Interviewer: What is the target, and where does the antibody sit?

Designer: It is Immunity protein 48 from Paenibacillus, possibly one domain of it. An antibody Fv is modelled against helices and loops that mix hydrophobic patches with acidic side chains. All structures and binding effects here are computed, not measured.

Interviewer: The target sequence is: MEQLTEITEFADRLFDLIEIPFTETTELERQLIAAFSFGAVMAVAVRDDLDQPQTHALTIAMLMRTFQYSEHQAAAFAHDLIQATDRDHHPTMNAIIHRGINGHYEYVNEEMEDLRQNLLDILNLLSE

The starting Fv, numbered sequentially along each chain, is: VH: EVQLVQSGAEVKKPGSSVKVSCKASGGTLSLIFVSWVRQAPGQGLEWMGVIPSFAFFTDYAQKFQGRVTITADESTSTAYMELSSLRSEDTAVYYCARLEKQDRKLVIFYWGQGTLVTVSS VL: NFMLTQPHSVSESPGKTVTISCTRSSGSITSNSVQWYQQRPGSAPTTVIYRNSNRLSGVPDRFSGSIDSSSNSASLTISGLKTEDEADYYCQSSERFSERMVFGGGTKLTVL

The two are predicted to dock like this:
Amino acid sequence: MEQLTEITEFADRLFDLIEIPFTETTELERQLIAAFSFGAVMAVAVRDDLDQPQTHALTIAMLMRTFQYSEHQAAAFAHDLIQATDRDHHPTMNAIIHRGINGHYEYVNEEMEDLRQNLLDILNLLSE
Amino acid sequence: EVQLVQSGAEVKKPGSSVKVSCKASGGTLSLIFVSWVRQAPGQGLEWMGVIPSFAFFTDYAQKFQGRVTITADESTSTAYMELSSLRSEDTAVYYCARLEKQDRKLVIFYWGQGTLVTVSS
Amino acid sequence: NFMLTQPHSVSESPGKTVTISCTRSSGSITSNSVQWYQQRPGSAPTTVIYRNSNRLSGVPDRFSGSIDSSSNSASLTISGLKTEDEADYYCQSSERFSERMVFGGGTKLTVL
Repeated sequence: MEQLTEITEFADRLFDLIEIPFTETTELERQLIAAFSFGAVMAVAVRDDLDQPQTHALTIAMLMRTFQYSEHQAAAFAHDLIQATDRDHHPTMNAIIHRGINGHYEYVNEEMEDLRQNLLDILNLLSE
Repeated sequence: EVQLVQSGAEVKKPGSSVKVSCKASGGTLSLIFVSWVRQAPGQGLEWMGVIPSFAFFTDYAQKFQGRVTITADESTSTAYMELSSLRSEDTAVYYCARLEKQDRKLVIFYWGQGTLVTVSS
Repeated sequence: NFMLTQPHSVSESPGKTVTISCTRSSGSITSNSVQWYQQRPGSAPTTVIYRNSNRLSGVPDRFSGSIDSSSNSASLTISGLKTEDEADYYCQSSERFSERMVFGGGTKLTVL
């Protein structure tokens, strides 16, 4: 419960920092922000010594709560995010997850402009 | 100077599957955001679906949902489109198209040369 | 959920100006950007106009795009027509915040 509150507050803050409400994001943007936010789940799991079932449950709950995926979608996405922690499976998604780990550090240390720029870099990967 | 090179023409029987490749070359981008568009003989352009090279939830046109699978391989800069349960109506030129994000808008900047898929008995 | 309607064909003489319309059936034409593609016979499409009015690099400045919100339409205007402009032209847009693309039916331009 406390970890889920921290994770959902982190993810909600990301939308505020970029000044784009959830309802005005594209599916691609949502998936990028979700993968970034999974980095925070990983950071909290390491910090609080959560086991894999607890980490998996947190991930599903975040995806359903903040990103409004169905239980089926959230389970599928959580599986893929966990596989992407292995760099060889999804190199780009792995990099996004690691950016999110650093994003959680920035959040905890109140480095909000750094966090904002970190996230904007992810969202602008396909832009000039 | 991005170039998209697609695999060669194919002739298929009804009920089979086809997999078309689209290799990006030139440019320095680490990501490929690719859309697939087909054109039946004498007809207009028809959007099939889109994937960035790493996305988990590809977005497909409803007409193709359940028959199309779009994938990508970042290490080879190659996107793939697979269409199953082929029918004669699937005879078309299949194009891959690389998207650029311009102020949150997804815009096709580069087109592949096209791949003719003929479905006949 | 919407369609883009183009005239089936247009024709005009070399040196003249032609305008190809693209009318959106539901929702506002301004809710997302409009793109234009040129397709010469036997060739792949190429991008001419993006984000309503921007020319892709290498596209001559006699090509221009515009939006008319009162008629809920976009237009591609080609001035100083050349025989090499003879092609099929497609408009394209999407629902707001969507990656799903909708193409117009296409317009055959004949330069007489």

Assume light E99D is introduced. Is binding predicted to drop?

Designer: No, it's predicted to rise, making this the incumbent, the best design so far. In CDR-L3, Asp keeps the hydrogen bond to target Thr26 and also packs against it, perhaps because the shorter acid fits this arrangement more snugly.

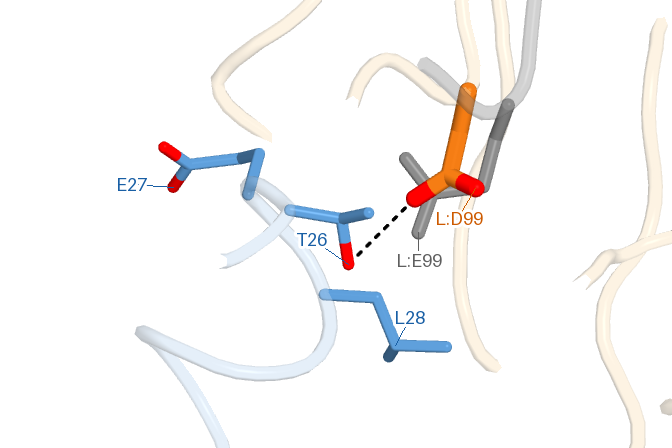
Light E99D beside target Thr26 and Leu28, with the old side chain gray, the new orange and target residues blue. Only one of the repeated predictions is pictured each time, with dashes for its possible hydrogen bonds; the description keeps to bonds found in a majority of the models.

Interviewer: Are heavy S30H, light F97Q and light S98R tolerated without loss of affinity?

Designer: No, predicted affinity falls. Heavy position 30 loses its backbone hydrogen bond to target Thr92, light Gln97 lacks Phe's packing against target Glu24, and light Arg98 finds no lasting partner. Light Asp99 also lets go of target Thr26.

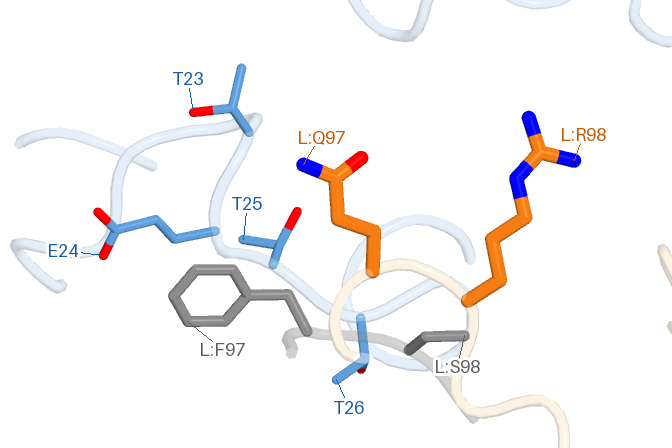
Light F97Q and S98R near target Glu24 and Thr26.

Interviewer: With heavy F57H, K101R and R104H, does the design retain, exceed or fall short of the incumbent's binding?

Designer: It's predicted to fall far short, with no reliable placement on the target. In the incumbent's CDR-H3, Arg104 forms a salt bridge with target Glu29 and Lys101 hydrogen-bonds to the backbone of target Leu123, whereas heavy Phe57 only grazes the target.

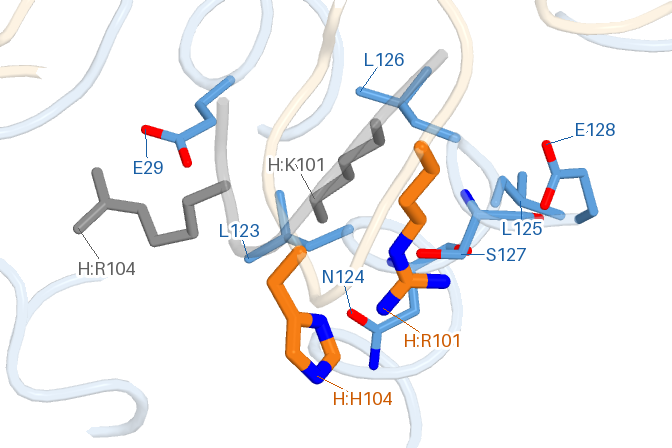
Heavy K101R and R104H laid onto the earlier pose, near target Glu29 and Leu123.

Interviewer: Suppose light F97G and D99F go in. Does predicted binding drop?

Designer: Yes, sharply, and the pose becomes uncertain. Gly removes the ring that lies against target Glu24, and Phe cannot supply Asp's hydrogen bond to target Thr26. Either loss could matter.

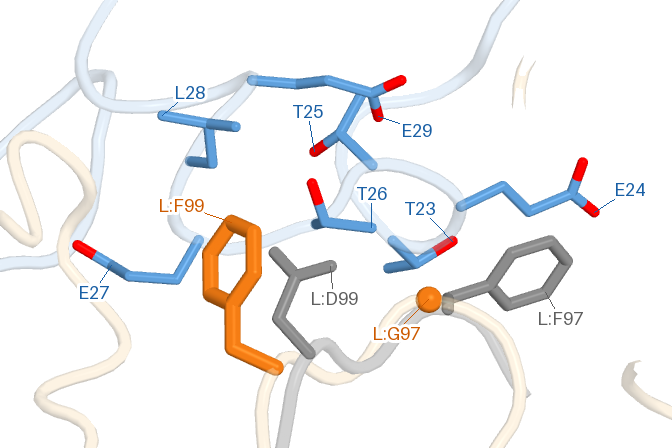
Light F97G and D99F laid onto the earlier pose, near target Glu24 and Thr26.

Interviewer: Are heavy E100K and light F97L tolerated?

Designer: Yes, predicted affinity even improves, so both carry forward. Heavy Glu100 sits by target Glu128, acid against acid, and Lys turns that into a salt bridge. Light Leu97 still packs against target Glu24, which gains a salt bridge from light Arg96. Better charge matching is a plausible cause, though neither mutation is isolated.

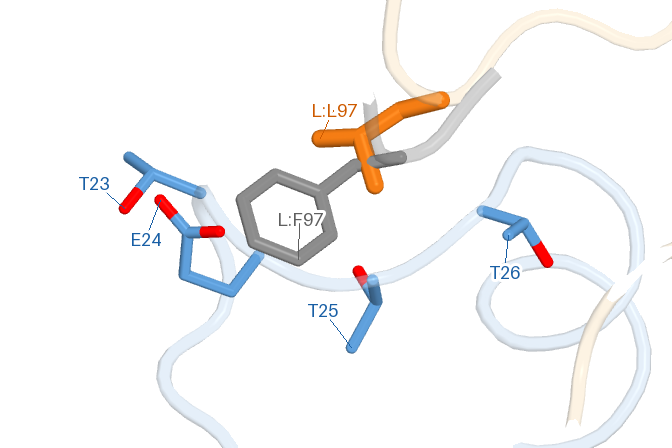
Light F97L beside target Glu24.

Interviewer: How does heavy R104G with light L97G compare with the incumbent?

Designer: Its predicted binding falls far short, without a dependable pose. The glycines strip away side chains that contact target Ile20, Glu24 and Glu29, and may also loosen both loops.

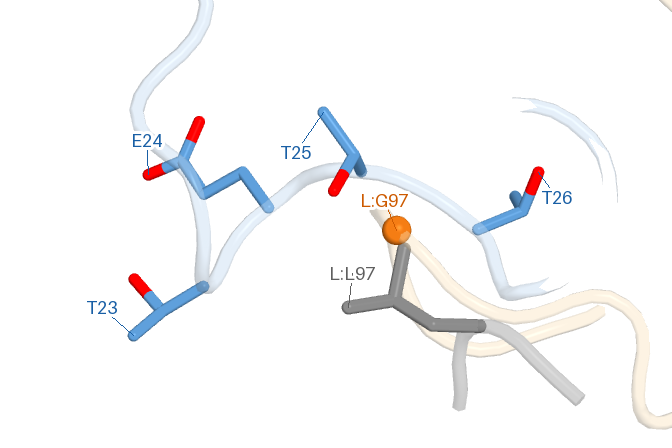
Light L97G near target Thr23 through Thr26.

Interviewer: Assume light D99E is introduced. Is binding expected to drop?

Designer: No, it's predicted to stay about level, and the incumbent stays. By now light Asp99 has lost its hydrogen bond to target Thr26. Glu restores it and adds one to the backbone of target Leu28, yet these bring no clear benefit.

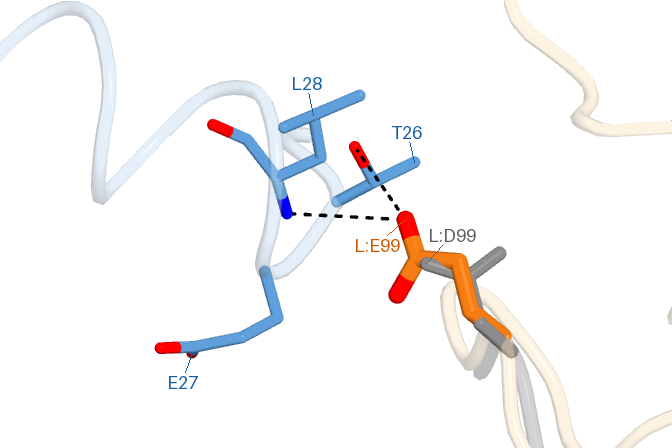
Light D99E beside target Thr26 and Leu28.

Interviewer: Can the design take heavy F33A and Q102I without losing affinity?

Designer: Yes, predicted affinity rises, giving a new incumbent. In CDR-H1, Ala33 keeps contact with target Leu126 but gives up Leu28, while heavy Ile102 has no stable contact. Heavy Leu31, Glu74 and Lys101 gain packing against target Leu125, Pro91 and Asn124, respectively. Removing the ring may let the interface settle, but either mutation could be responsible.

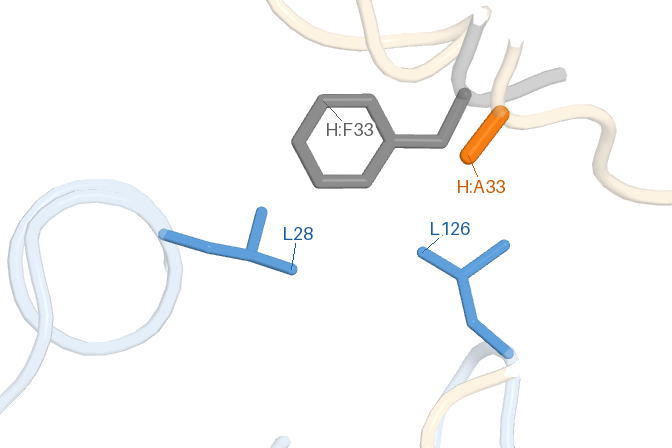
Heavy F33A beside target Leu28 and Leu126.

Interviewer: Does heavy I32V with R104Q match, beat or trail the incumbent?

Designer: It trails badly in predicted binding, and its placement is unreliable. Heavy Ile32 only brushes target Leu126, so the likelier cause is neutral Gln's inability to form Arg's salt bridge with target Glu29.

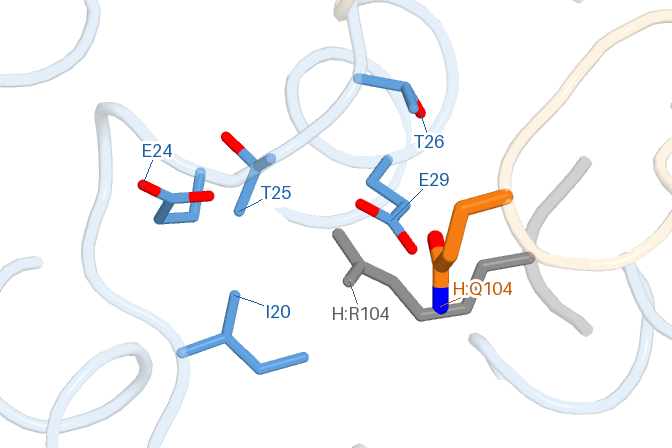
Heavy R104Q near target Ile20, Glu24 and Glu29.

Interviewer: Suppose heavy A55S and K101R are made. Does predicted binding fall?

Designer: No, it holds roughly level, and neither is kept. Heavy Ser55 makes no lasting contact. Heavy Arg101 preserves hydrogen bonds to the backbone of target Leu123 and Leu126 and adds a salt bridge to target Glu29, suggesting either long, basic side chain can serve.

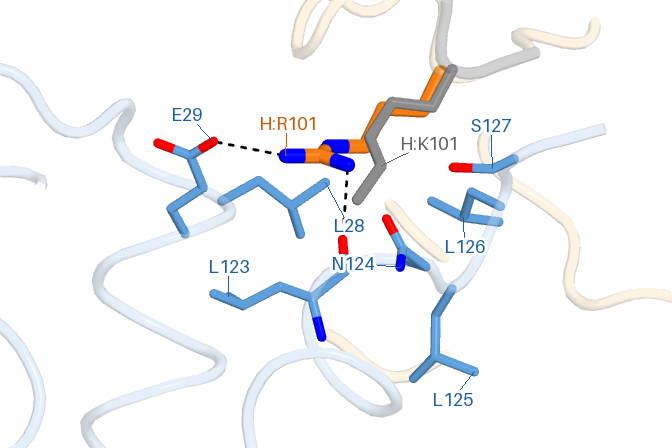
Heavy K101R among target Glu29, Leu123 and Leu126.

Interviewer: Are heavy F56V, heavy R104Q and light L97Y tolerated?

Designer: No, much predicted affinity is lost, and the pose shifts. Heavy Val56 packs against target Phe77 and Asp80, and light Tyr97 stays against target Glu24. However, heavy Gln104 scarcely reaches target Glu29, and heavy Phe54 leaves target Leu28 and Leu126.

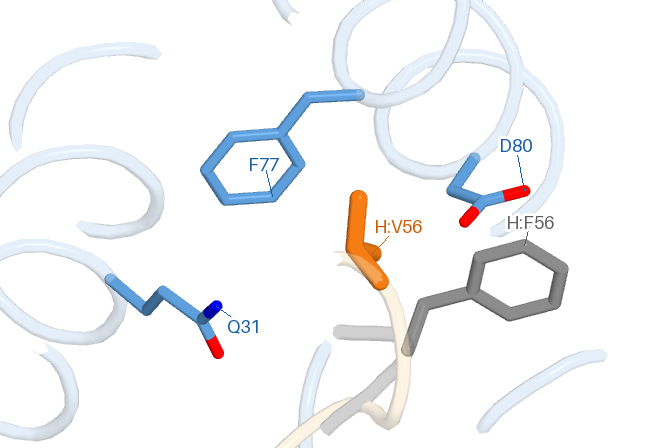
Heavy F56V near target Phe77 and Asp80.

Interviewer: Does heavy R104K alone retain, exceed or fall short of the incumbent's binding?

Designer: It's predicted to fall far short, with no trustworthy pose. Besides its salt bridge, Arg packs against target Ile20 and hydrogen-bonds to the backbone of target Glu24. Lys keeps the charge, so Arg's reach and flat guanidinium group, which donates several hydrogen bonds, probably matter too.

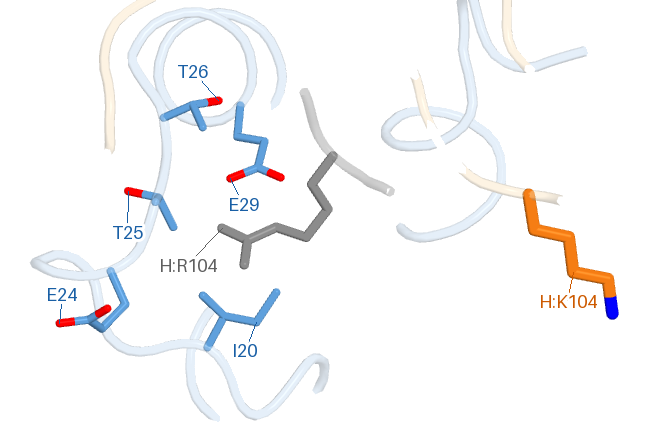
Heavy R104K laid onto the earlier pose, near target Ile20, Glu24 and Glu29.

Interviewer: Assume heavy L31T and F56P are introduced. Is binding predicted to drop?

Designer: Yes, it is. Heavy Leu31 packs against target Thr92, Leu125 and Leu126, which the smaller, more polar Thr only skims. Heavy Pro56 trades target Asp80 for Phe77 and Met93, and heavy Pro52 loses target Leu28. Thinner hydrophobic packing or a constrained CDR-H2 could explain it.

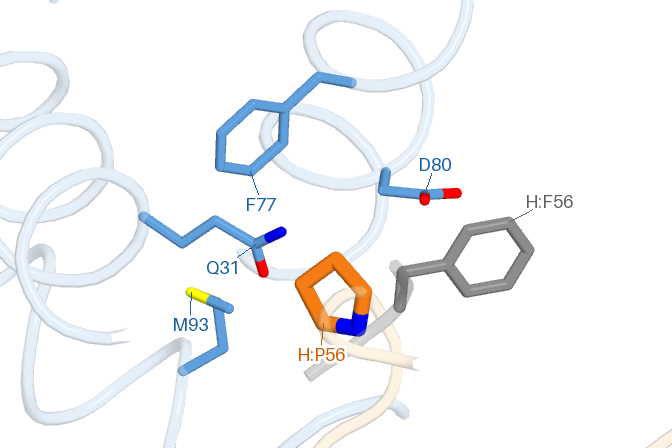
Heavy F56P near target Phe77, Asp80 and Met93.

Interviewer: Does affinity survive heavy K100Q and R104N?

Designer: No, the predicted loss is large, and the pose is unresolved. Neutral amides replace the charges paired with target Glu128 and Glu29, which probably suits this acidic surface poorly.

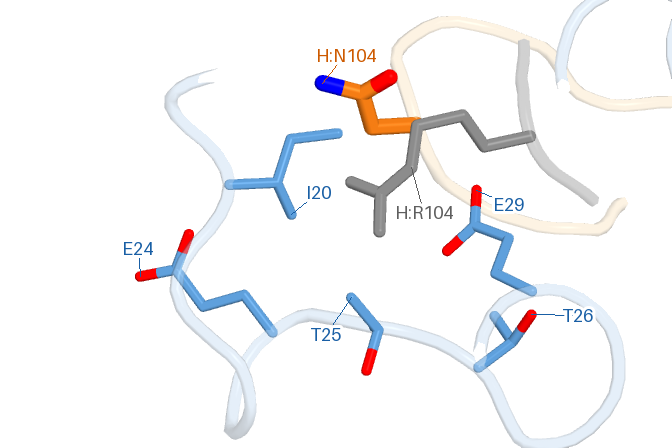
Heavy R104N near target Glu24 and Glu29.

Interviewer: Where does a design with heavy P52V, light N54D and light D99E stand against the incumbent?

Designer: It far exceeds it in predicted binding and takes its place. Heavy Val52 packs against target Leu28 as Pro does. Nearby, heavy Ala55 gains a backbone hydrogen bond to target Gln31 and packing against Leu32, while heavy Phe56 reaches target Ala84. Light Asp54 has no persistent contact and light Glu99 only faint ones. Replacing proline may let CDR-H2 seat better, but the three mutations share the credit.

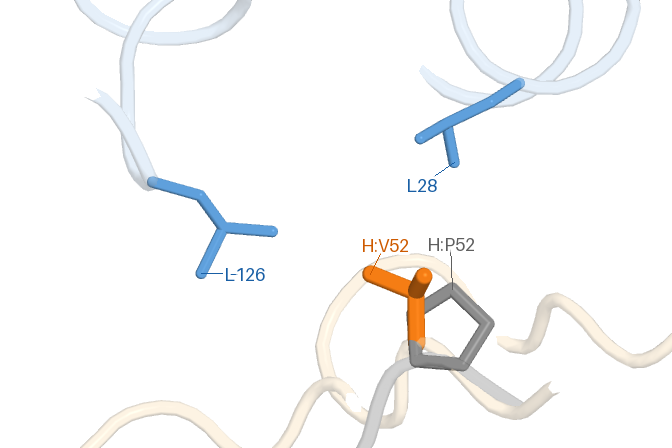
Heavy P52V beside target Leu28 and Leu126.

Interviewer: Suppose heavy F57W and R104H go in. Does predicted binding drop?

Designer: Yes, steeply. Heavy His104 hydrogen-bonds to target Glu29 but lacks Arg's salt bridge and its hold on target Ile20 and Glu24. The bulkier heavy Trp57 trades target Glu27 and Leu28 for Tyr69, and heavy Phe56 loses its backbone hydrogen bond to target Gln31.

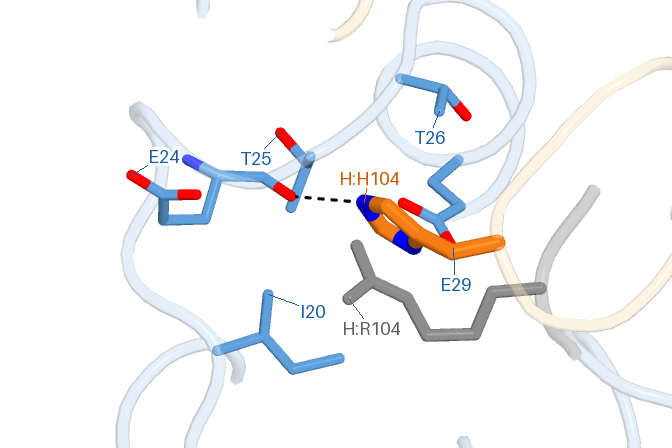
Heavy R104H near target Ile20, Glu24 and Glu29.

Interviewer: Which design ranks highest overall?

Designer: The one carrying heavy F33A, P52V, E100K and Q102I with light N54D and F97L, light position 99 being Glu again. Its predicted binding is far better than the start's, with a confidently modelled interface.

Its sequence is: VH: EVQLVQSGAEVKKPGSSVKVSCKASGGTLSLIAVSWVRQAPGQGLEWMGVIVSFAFFTDYAQKFQGRVTITADESTSTAYMELSSLRSEDTAVYYCARLKKIDRKLVIFYWGQGTLVTVSS VL: NFMLTQPHSVSESPGKTVTISCTRSSGSITSNSVQWYQQRPGSAPTTVIYRNSDRLSGVPDRFSGSIDSSSNSASLTISGLKTEDEADYYCQSSERLSERMVFGGGTKLTVL

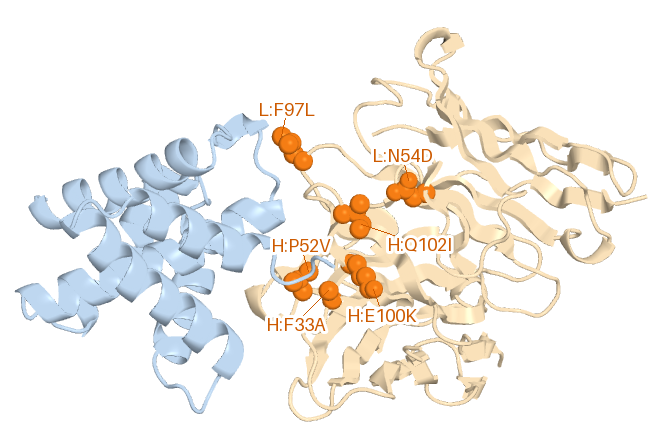
The final complex, target pale blue and binder pale orange, with side chains that differ from the start as orange spheres.

Interviewer: What does this target want from a binder?

Designer: Above all, the predictions favor Arg at heavy 104, spanning target Ile20, Glu24 and Glu29. They also favor basic neighbors: Lys at heavy 100 facing target Glu128, and Lys or Arg at heavy 101 bonding to the target's backbone.

Hydrophobic heavy residues carry much of the rest. Leu31, a small Ala33, Val52 and Phe54 cover the target's leucines, Phe56 lies against target Phe77 and Met93, and Phe57 against target Leu28, while the CDR-H2 backbone bonds to target Gln31. On the light chain, the favored designs have Leu or Phe at 97 and either acid at 99.

The predictions argue against replacing heavy Arg104, even with Lys. More tentatively, since these mutations come in groups, they discourage an acid at heavy 100, Thr at heavy 31, Val or Pro at heavy 56, and Gly or Gln at light 97.